# Mutating a minibinder against NADPH-dependent 7-cyano-7-deazaguanine reductase

Target, from Acidithiobacillus ferrooxidans: MPSQPSRELERFSNPHPERDYVVHMDLPEFTCLCPLTGQPDFAHFMLDFIPDQHNVELKSLKLYLWSFRDEGAFHEAMTNRIADDLIGLINPRYLRLLGRWYVRGGITTDVLIEHRQPGWQNPDILGQLPTVRWAQHQPGH

Starting 84-residue minibinder: DKEEIEKLLEFAKELKEKGISSVEDLMEEIQEFFKKVDWKNNETLIRIVLKQLSPMQYGEISASEAIEKIQEKAEEALEELESQ

Folding the sequences together gives this model.
Amino acid sequence: MPSQPSRELERFSNPHPERDYVVHMDLPEFTCLCPLTGQPDFAHFMLDFIPDQHNVELKSLKLYLWSFRDEGAFHEAMTNRIADDLIGLINPRYLRLLGRWYVRGGITTDVLIEHRQPGWQNPDILGQLPTVRWAQHQPGH
Amino acid sequence: DKEEIEKLLEFAKELKEKGISSVEDLMEEIQEFFKKVDWKNNETLIRIVLKQLSPMQYGEISASEAIEKIQEKAEEALEELESQ
């Protein structure tokens, strides 16, 4: 039986809560709908987090992201919703979610969300995160 | 699904014949194409298209190069399906 989309994210225990480490996920196949036109919107998400007590389970994350393919949402709303759901699920020490939304009407939109647990700091590991690179769009002449 | 991949291949060939060469024009054509196919349930079709859009938007490939890659990957997917 093929897998079905589901909004139920799952988590598992962090095997090494005694240290900070980065989990980086490249999520290039996101689709939802434009809330105004009903046309497909496409995004490339890049997720970086430092777990506290829990990690997100990958199959559930895949199915969760697919669950939005019939949902209309603004780029900013969808990106924030995904970040909030992950933060609520795993309460990470740090989370950064970049949503790179493909060009539409001559406009490219990138949405960057950053979250830190209150009182947590680790500037050395944050300096090792992948460089955020904004999408480039060159208008026609 | 083989039928939808065949439609994607024909679409890529049509874009080349039309001379589509700007990112904005390509995105408009892709959106019109997705109205005509069952994209929501075809992971292969979605993957072929979306893997070209990100490097194109970062200036790593042109819209014309993205079209060529879409054609190539659609041909590869069809060849793999036919070998079964």
């Amino acid at each position: 039986m093929p897998s079905q989309p589901s909004r139920e994210l799952e988590r598992f225990s962090n095997p090494h809560p005694e240290r900070d480490y980065v989990v980086h996920m490249d999520l290039p196949e996101f689709t939802c709908l434009c809330p105004l036109t009903g046309q497909p919107d496409f995004a490339h998400f890049m997720l970086d987090f430092i777990p506290d007590q829990h990690n997100v389970e990958l199959k559930s994350l895949k199915l969760y992201l697919w669950s939005f393919r019939d949902e209309g949402a603004f780029h900013e709303a969808m990106t924030n919703r995904i970040a909030d759901d992950l933060i609520g699920l795993i309460n990470p020490r740090y989370l950064r979610l970049l949503g790179r939304w493909y060009v539409r009407g001559g406009i490219t939109t990138d949405v960057l969300i950053e979250h830190r647990q209150p009182g947590w700091q680790n500037p050395d590991i944050l300096g090792q995160l992948p460089t955020v690179r904004w999408a480039q769009h060159q208008p026609g002449h | 699904d083989k039928e939808e991949i065949e439609k994607l291949l024909e679409f890529a060939k049509e874009l080349k014949e039309k001379g589509i060469s700007s990112v904005e024009d390509l995105m408009e054509e892709i959106q019109e194409f997705f109205k005509k196919v069952d994209w929501k349930n075809n992971e292969t079709l979605i993957r072929i298209v979306l893997k070209q859009l990100s490097p194109m938007q970062y200036g790593e490939i042109s819209a014309s190069e993205a079209i060529e890659k879409i054609q190539e990957k659609a041909e590869e997917a069809l060849e793999e399906l036919e070998s079964q």

The site on the target combined a nonpolar patch (Pro40, Phe42, Tyr102, Val103) with polar and charged residues, including Glu29, His44, Arg69, Asp70 and Arg100. The binder faced it with helices 2 and 3 and the loop between them. All structures and binding effects were computed, not measured. Each variant was built on the working design, the best so far, and compared with it.

## 1. Val23→Gln/Glu43→Pro

Where Val23→Gln/Glu43→Pro was made, predicted affinity was preserved. On helix 2, Gln23 lay against target Val103 and Pro139, whereas valine had only grazed Val103. On helix 3, Pro43 met target Trp66 as glutamate had, suggesting that this contact needed no charge. The starting sequence remained the working design.

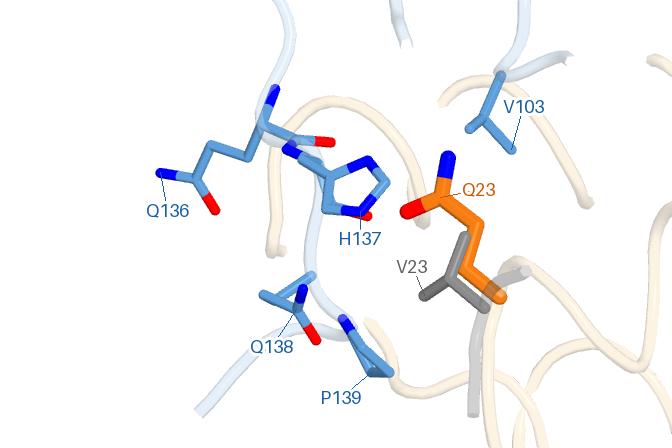
Val23→Gln, with the old side chain gray, the new one orange, and target residues including Val103 and Pro139 blue. Only one of the repeated predictions is pictured each time, with dashes for its possible hydrogen bonds; the text goes by what most predictions agree on, which may be fewer bonds.

## 2. Arg47→Glu/Gln57→Arg

The binder with Arg47→Glu/Gln57→Arg was predicted to be comparable to the working design and was set aside. On helix 3, Arg47 had formed a salt bridge with target Glu29, and Gln57 had rested on target Tyr102. Neither replacement could be placed reliably, so the contacts left this result unexplained.

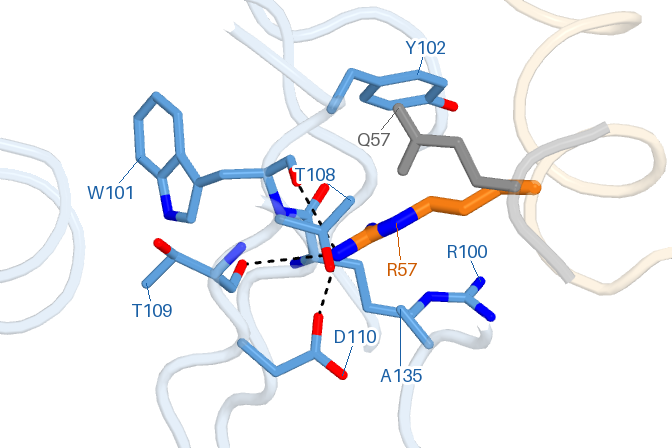
Gln57→Arg, shown with target Arg100, Trp101 and Tyr102.

## 3. Lys40→Trp/Gln57→Met/Tyr58→Trp

With Lys40→Trp/Gln57→Met/Tyr58→Trp, the modelled complex seemed just as tightly bound. Loop residue 40 lost its salt bridge to target Asp70, Met57 traded hydrogen bonds for packing, and Trp58 reached target His44, Met46 and Leu98. The added nonpolar contact may only have offset the lost polar bonds. None was kept.

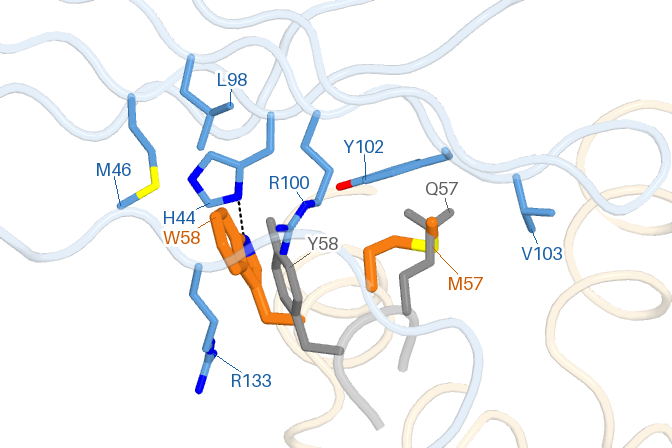
Tyr58→Trp/Gln57→Met, shown with target His44, Arg100 and Tyr102.

## 4. Gln31→Val/Lys51→Arg

Where Gln31→Val/Lys51→Arg was made, predicted affinity climbed. Val31 on helix 2 settled against target Gln39 and Pro40, which glutamine had only brushed. On helix 3, Lys51 had lacked a steady partner, but Arg51 reached target Pro28 and formed a salt bridge with Glu29. Either the compact nonpolar group or arginine's longer reach could have helped. Both entered the working design.

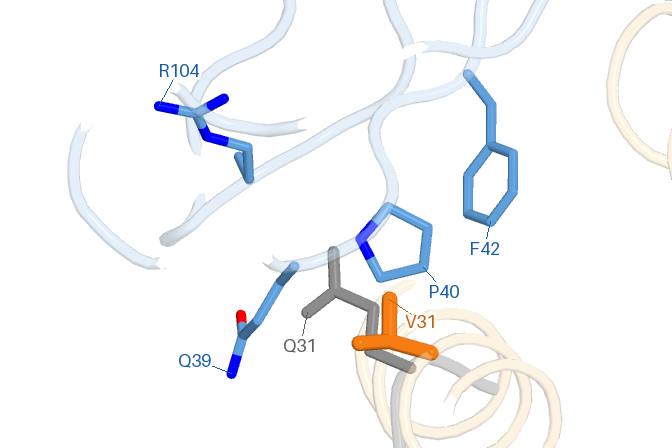
Gln31→Val, shown with target Gln39 and Pro40.

## 5. Ile46→Val/Arg47→His/Ser64→Ala

The binder with Ile46→Val/Arg47→His/Ser64→Ala was a comparable predicted hit and was not kept. The pose shifted, and residue 46 on helix 3 moved from target Arg69 to Trp66. His47 hydrogen-bonded to target Glu29 while binder Arg51 lost its salt bridge there, possibly an even exchange. Residue 64 on helix 4 had no steady target contact in either form.

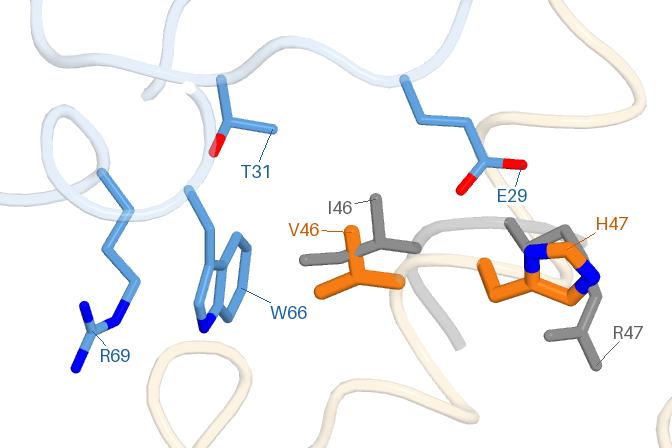
Ile46→Val/Arg47→His, shown with target Glu29, Trp66 and Arg69.

## 6. Lys40→Trp/Leu53→Val/Gln57→Tyr

With Lys40→Trp/Leu53→Val/Gln57→Tyr, the modelled complex seemed more loosely bound, and the variant was dropped. Leu53 on helix 3 had spanned target Phe42 and Tyr102, but the shorter valine reached only Tyr102. Tyr57 changed backbone hydrogen-bond partners, and Trp40 again gave up the salt bridge to target Asp70. Since variant 3 had tolerated Trp40, positions 53 and 57 were the likelier causes.

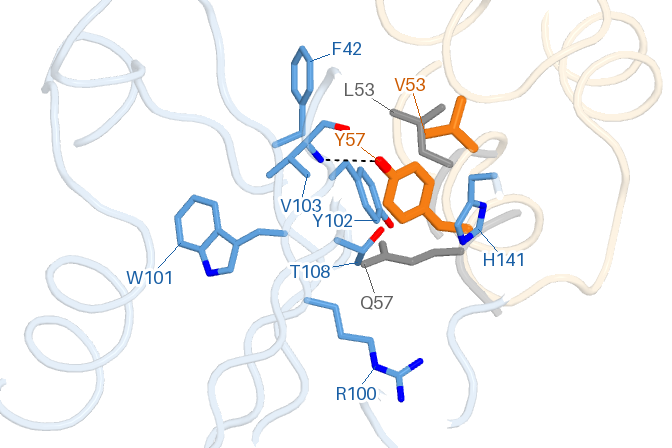
Gln57→Tyr/Leu53→Val, shown with target Phe42 and Tyr102.

## 7. Glu24→Asp/Tyr58→Glu

Where Glu24→Asp/Tyr58→Glu was made, computed affinity held steady. Residue 24 on helix 2 moved its hydrogen bond from target His137 to the Gly140 backbone. Glu58 replaced tyrosine's packing and hydrogen bond with a salt bridge to target Arg100, so charge pairing may have compensated for the ring. The working design was unchanged.

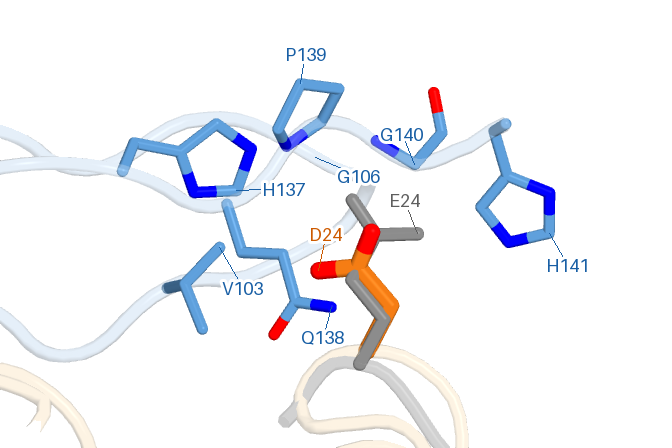
Glu24→Asp, shown with target His137 and Gly140.

## 8. Ile46→Val/Arg47→His

The binder with Ile46→Val/Arg47→His was predicted to match the working design and was set aside. As in variant 5, Val46 met target Trp66, and His47 bonded to target Glu29 while binder Arg51 lost its salt bridge. The repeat suggested that Ser64→Ala had mattered little.

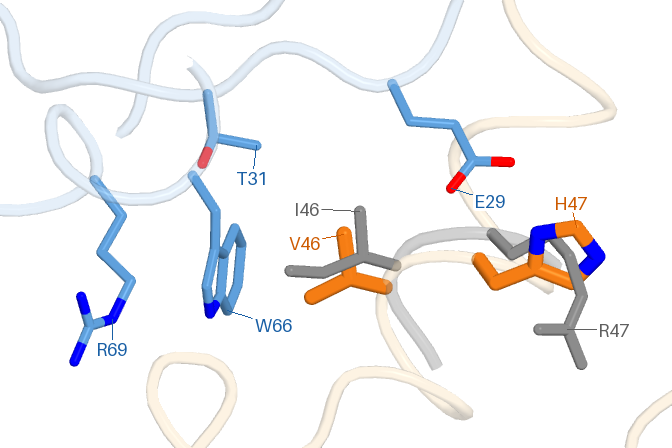
Ile46→Val/Arg47→His, shown with target Glu29, Thr31, Trp66 and Arg69.

## 9. Asn41→Trp/Arg51→Asn

With Asn41→Trp/Arg51→Asn, the modelled complex seemed just as tightly bound. Loop residue Asn41 had only skimmed target Trp66, whereas tryptophan lay against target Pro5. Neutral Asn51 held target Glu29 by a hydrogen bond instead of a salt bridge. The new packing may have balanced the lost charge pair. Neither mutation was kept.

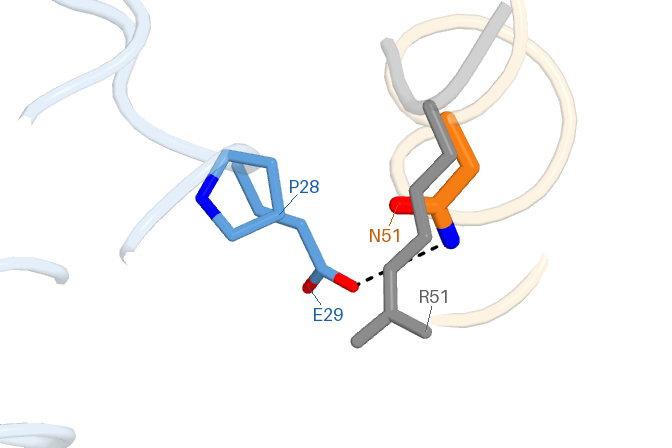
Arg51→Asn, shown with target Pro28 and Glu29.

## 10. Glu17→Lys/Trp39→Tyr

Where Glu17→Lys/Trp39→Tyr was made, predicted affinity rose. In the loop, Trp39 had touched target Thr31, Leu33, Pro40 and Arg69, while the smaller tyrosine retained only Pro40, which binder Lys35 now met too. Residue 17 on helix 1 had no steady target partner before or after. The contacts did not explain the gain, and both mutations were carried forward.

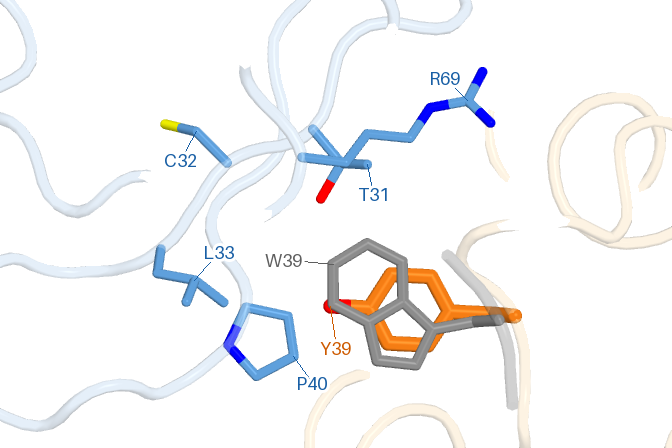
Trp39→Tyr, shown with target Thr31, Leu33, Pro40 and Arg69.

## 11. Asn41→Trp/Gln57→Phe

The binder with Asn41→Trp/Gln57→Phe was, by prediction, probably a weaker hit and was dropped. Trp41 spread over target Pro5, Trp66, Arg69 and Asp70. Phe57 stayed on target Tyr102 but could not supply glutamine's hydrogen bond to the target Val103 backbone. Together with variants 6 and 9, this tentatively pointed to a poor fit for aromatic rings at 57.

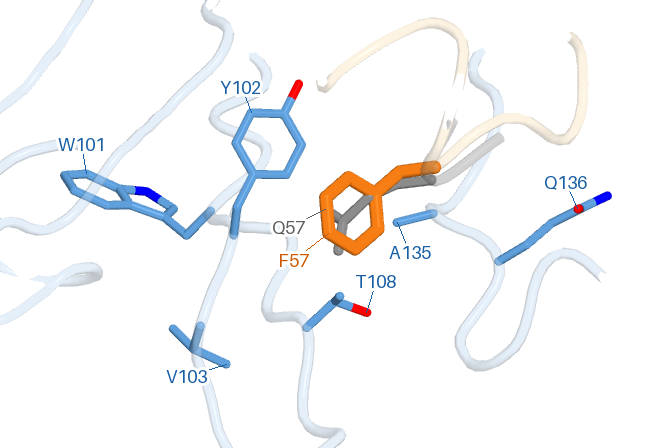
Gln57→Phe, shown with target Tyr102, Val103 and Thr108.

## 12. Lys35→Met/Arg47→His/Tyr58→Glu

With Lys35→Met/Arg47→His/Tyr58→Glu, the modelled complex seemed as tightly bound as before. Residue 35 on helix 2 moved from target Pro40 to Gln39. His47 replaced a salt bridge to target Glu29 with a hydrogen bond, while Glu58 exchanged ring packing for a salt bridge to target Arg100. These changes may have cancelled, and the variant was not adopted.

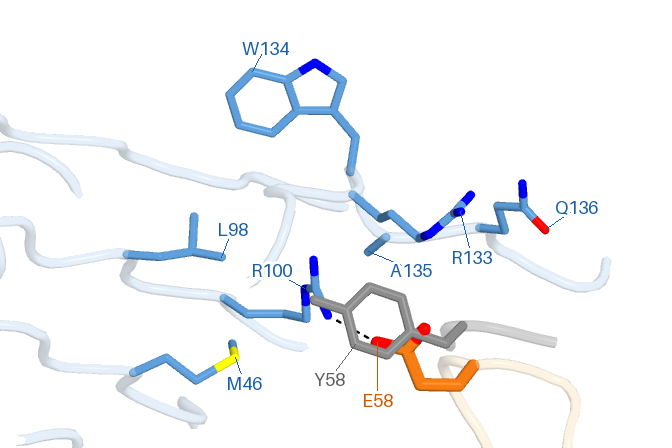
Tyr58→Glu, shown with target Arg100 and Arg133.

## 13. Ser54→Glu/Gln57→Met/Tyr58→Asp

Where Ser54→Glu/Gln57→Met/Tyr58→Asp was made, predicted affinity was preserved. On helix 3, Glu54 paired with target Arg133, and Asp58 with target Arg100 and Arg133. However, Glu54 sat near the like charge of target Asp26, and Met57 lost the hydrogen bond to target Val103, perhaps offsetting the new bridges. None was kept.

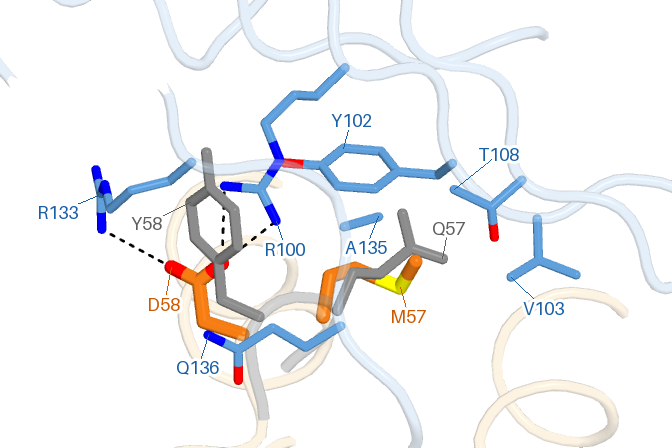
Gln57→Met/Tyr58→Asp, shown with target Arg100, Tyr102 and Arg133.

## 14. Met27→Tyr/Ile46→Tyr/Leu53→Trp

The binder with Met27→Tyr/Ile46→Tyr/Leu53→Trp was a far weaker predicted hit and was dropped. Met27 on helix 2 had covered target Phe42, Tyr102 and Val103, and tyrosine kept only Phe42 among these. Trp53 lost target Phe42, and Tyr46 left target Glu29 and Arg69 for Trp66. Although both tyrosines made hydrogen bonds, the bulky rings together probably disrupted the fit of the aliphatic side chains. No single mutation could be blamed.

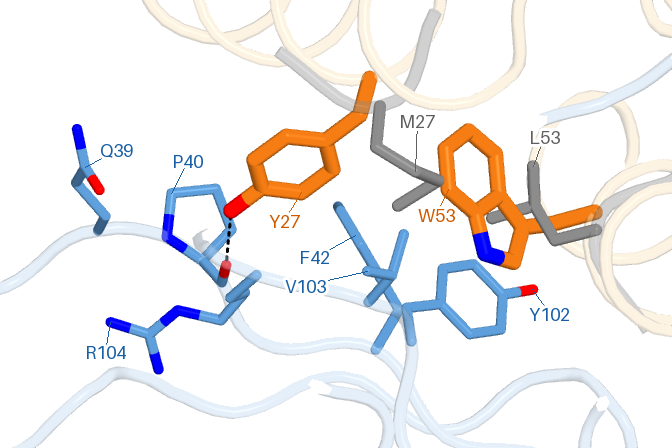
Met27→Tyr/Leu53→Trp, shown with target Pro40, Phe42 and Tyr102.

## 15. Lys18→Arg/Lys35→Met/Tyr58→Glu

With Lys18→Arg/Lys35→Met/Tyr58→Glu, the modelled complex seemed slightly more tightly bound, and all three entered the working design. Met35 again met target Gln39, Glu58 paired with target Arg100, and binder Val31 gained target Pro40 and Arg104. Residue 18 on helix 1 had no steady target contact in either form. This variant differed from variant 12 only in carrying Arg18 and retaining Arg47, so either might account for the small edge.

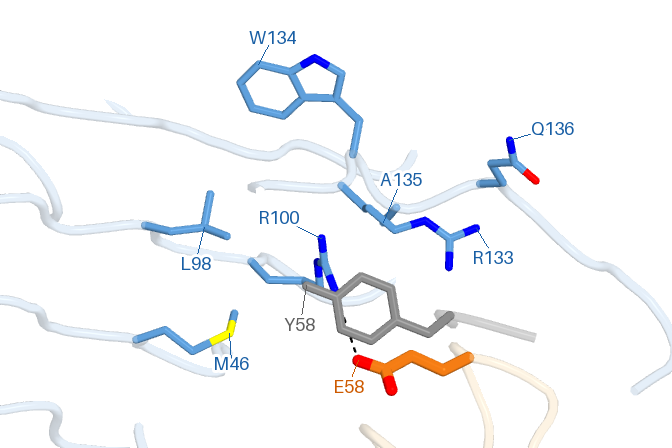
Tyr58→Glu, shown with target Arg100, Arg133, Trp134 and Ala135.

## 16. Ser54→Trp/Met56→Gln/Gln57→Asn

Where Ser54→Trp/Met56→Gln/Gln57→Asn was made, computed affinity stayed about level. On helix 3, Trp54 lost serine's hydrogen bond to target His44 but packed widely, including on target Pro28 and Phe42. Residue 56, previously marginal, hydrogen-bonded to target Tyr102, while the shorter Asn57 lost the bond to target Val103. Gains and losses apparently balanced, and none was kept.

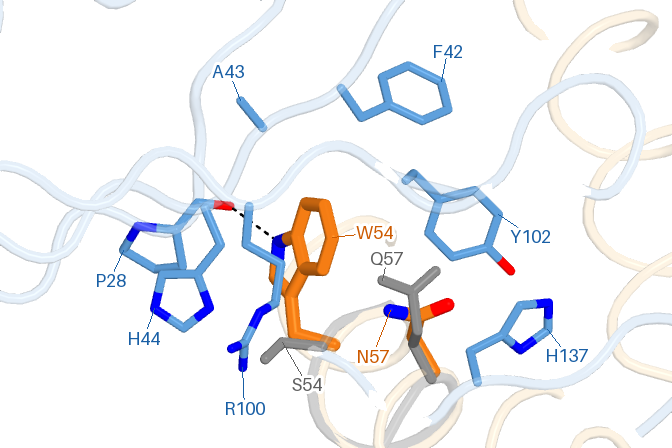
Ser54→Trp/Gln57→Asn, shown with target Phe42, His44 and Tyr102.

## Final design

Variant 15 was the best overall: DKEEIEKLLEFAKELKKRGISSVEDLMEEIVEFFMKVDYKNNETLIRIVLRQLSPMQEGEISASEAIEKIQEKAEEALEELESQ

It carried Glu17→Lys/Lys18→Arg/Gln31→Val/Lys35→Met/Trp39→Tyr/Lys51→Arg/Tyr58→Glu. It was predicted to bind far better than the start, with moderate confidence in the modelled interface.

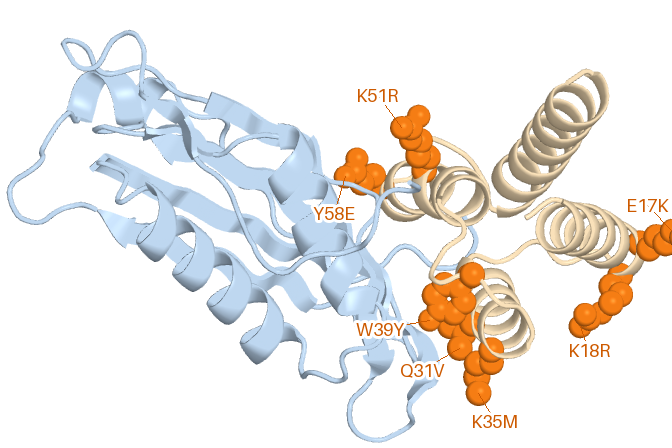
The final complex, with the target pale blue, the binder pale orange and side chains that differ from the start as orange spheres.

## What this target wants

The predictions favored aliphatic side chains against the target's aromatic residues. Binder Met27 and Leu53 spanned target Phe42 and Tyr102, with binder Ile30, Leu50 and the ring of Phe34 also meeting Phe42. Nearby, binder Val31 and Met35 lay against target Gln39. These two, like Tyr39, were favored only in combination with other mutations.

Around this core, the favored design matched charges: binder Arg47 and Arg51 at target Glu29, binder Lys40 at target Asp70, and binder Glu58 at target Arg100. No single salt bridge appeared indispensable. Binder Gln57 both rested on target Tyr102 and bonded to the target backbone, although variants with methionine, asparagine or arginine there held level.

The predictions argued against placing large aromatics at binder positions 27, 46 and 53 together and, less firmly, against shortening Leu53 or putting a ring at 57. Extra bulk often added contacts without improving predicted binding.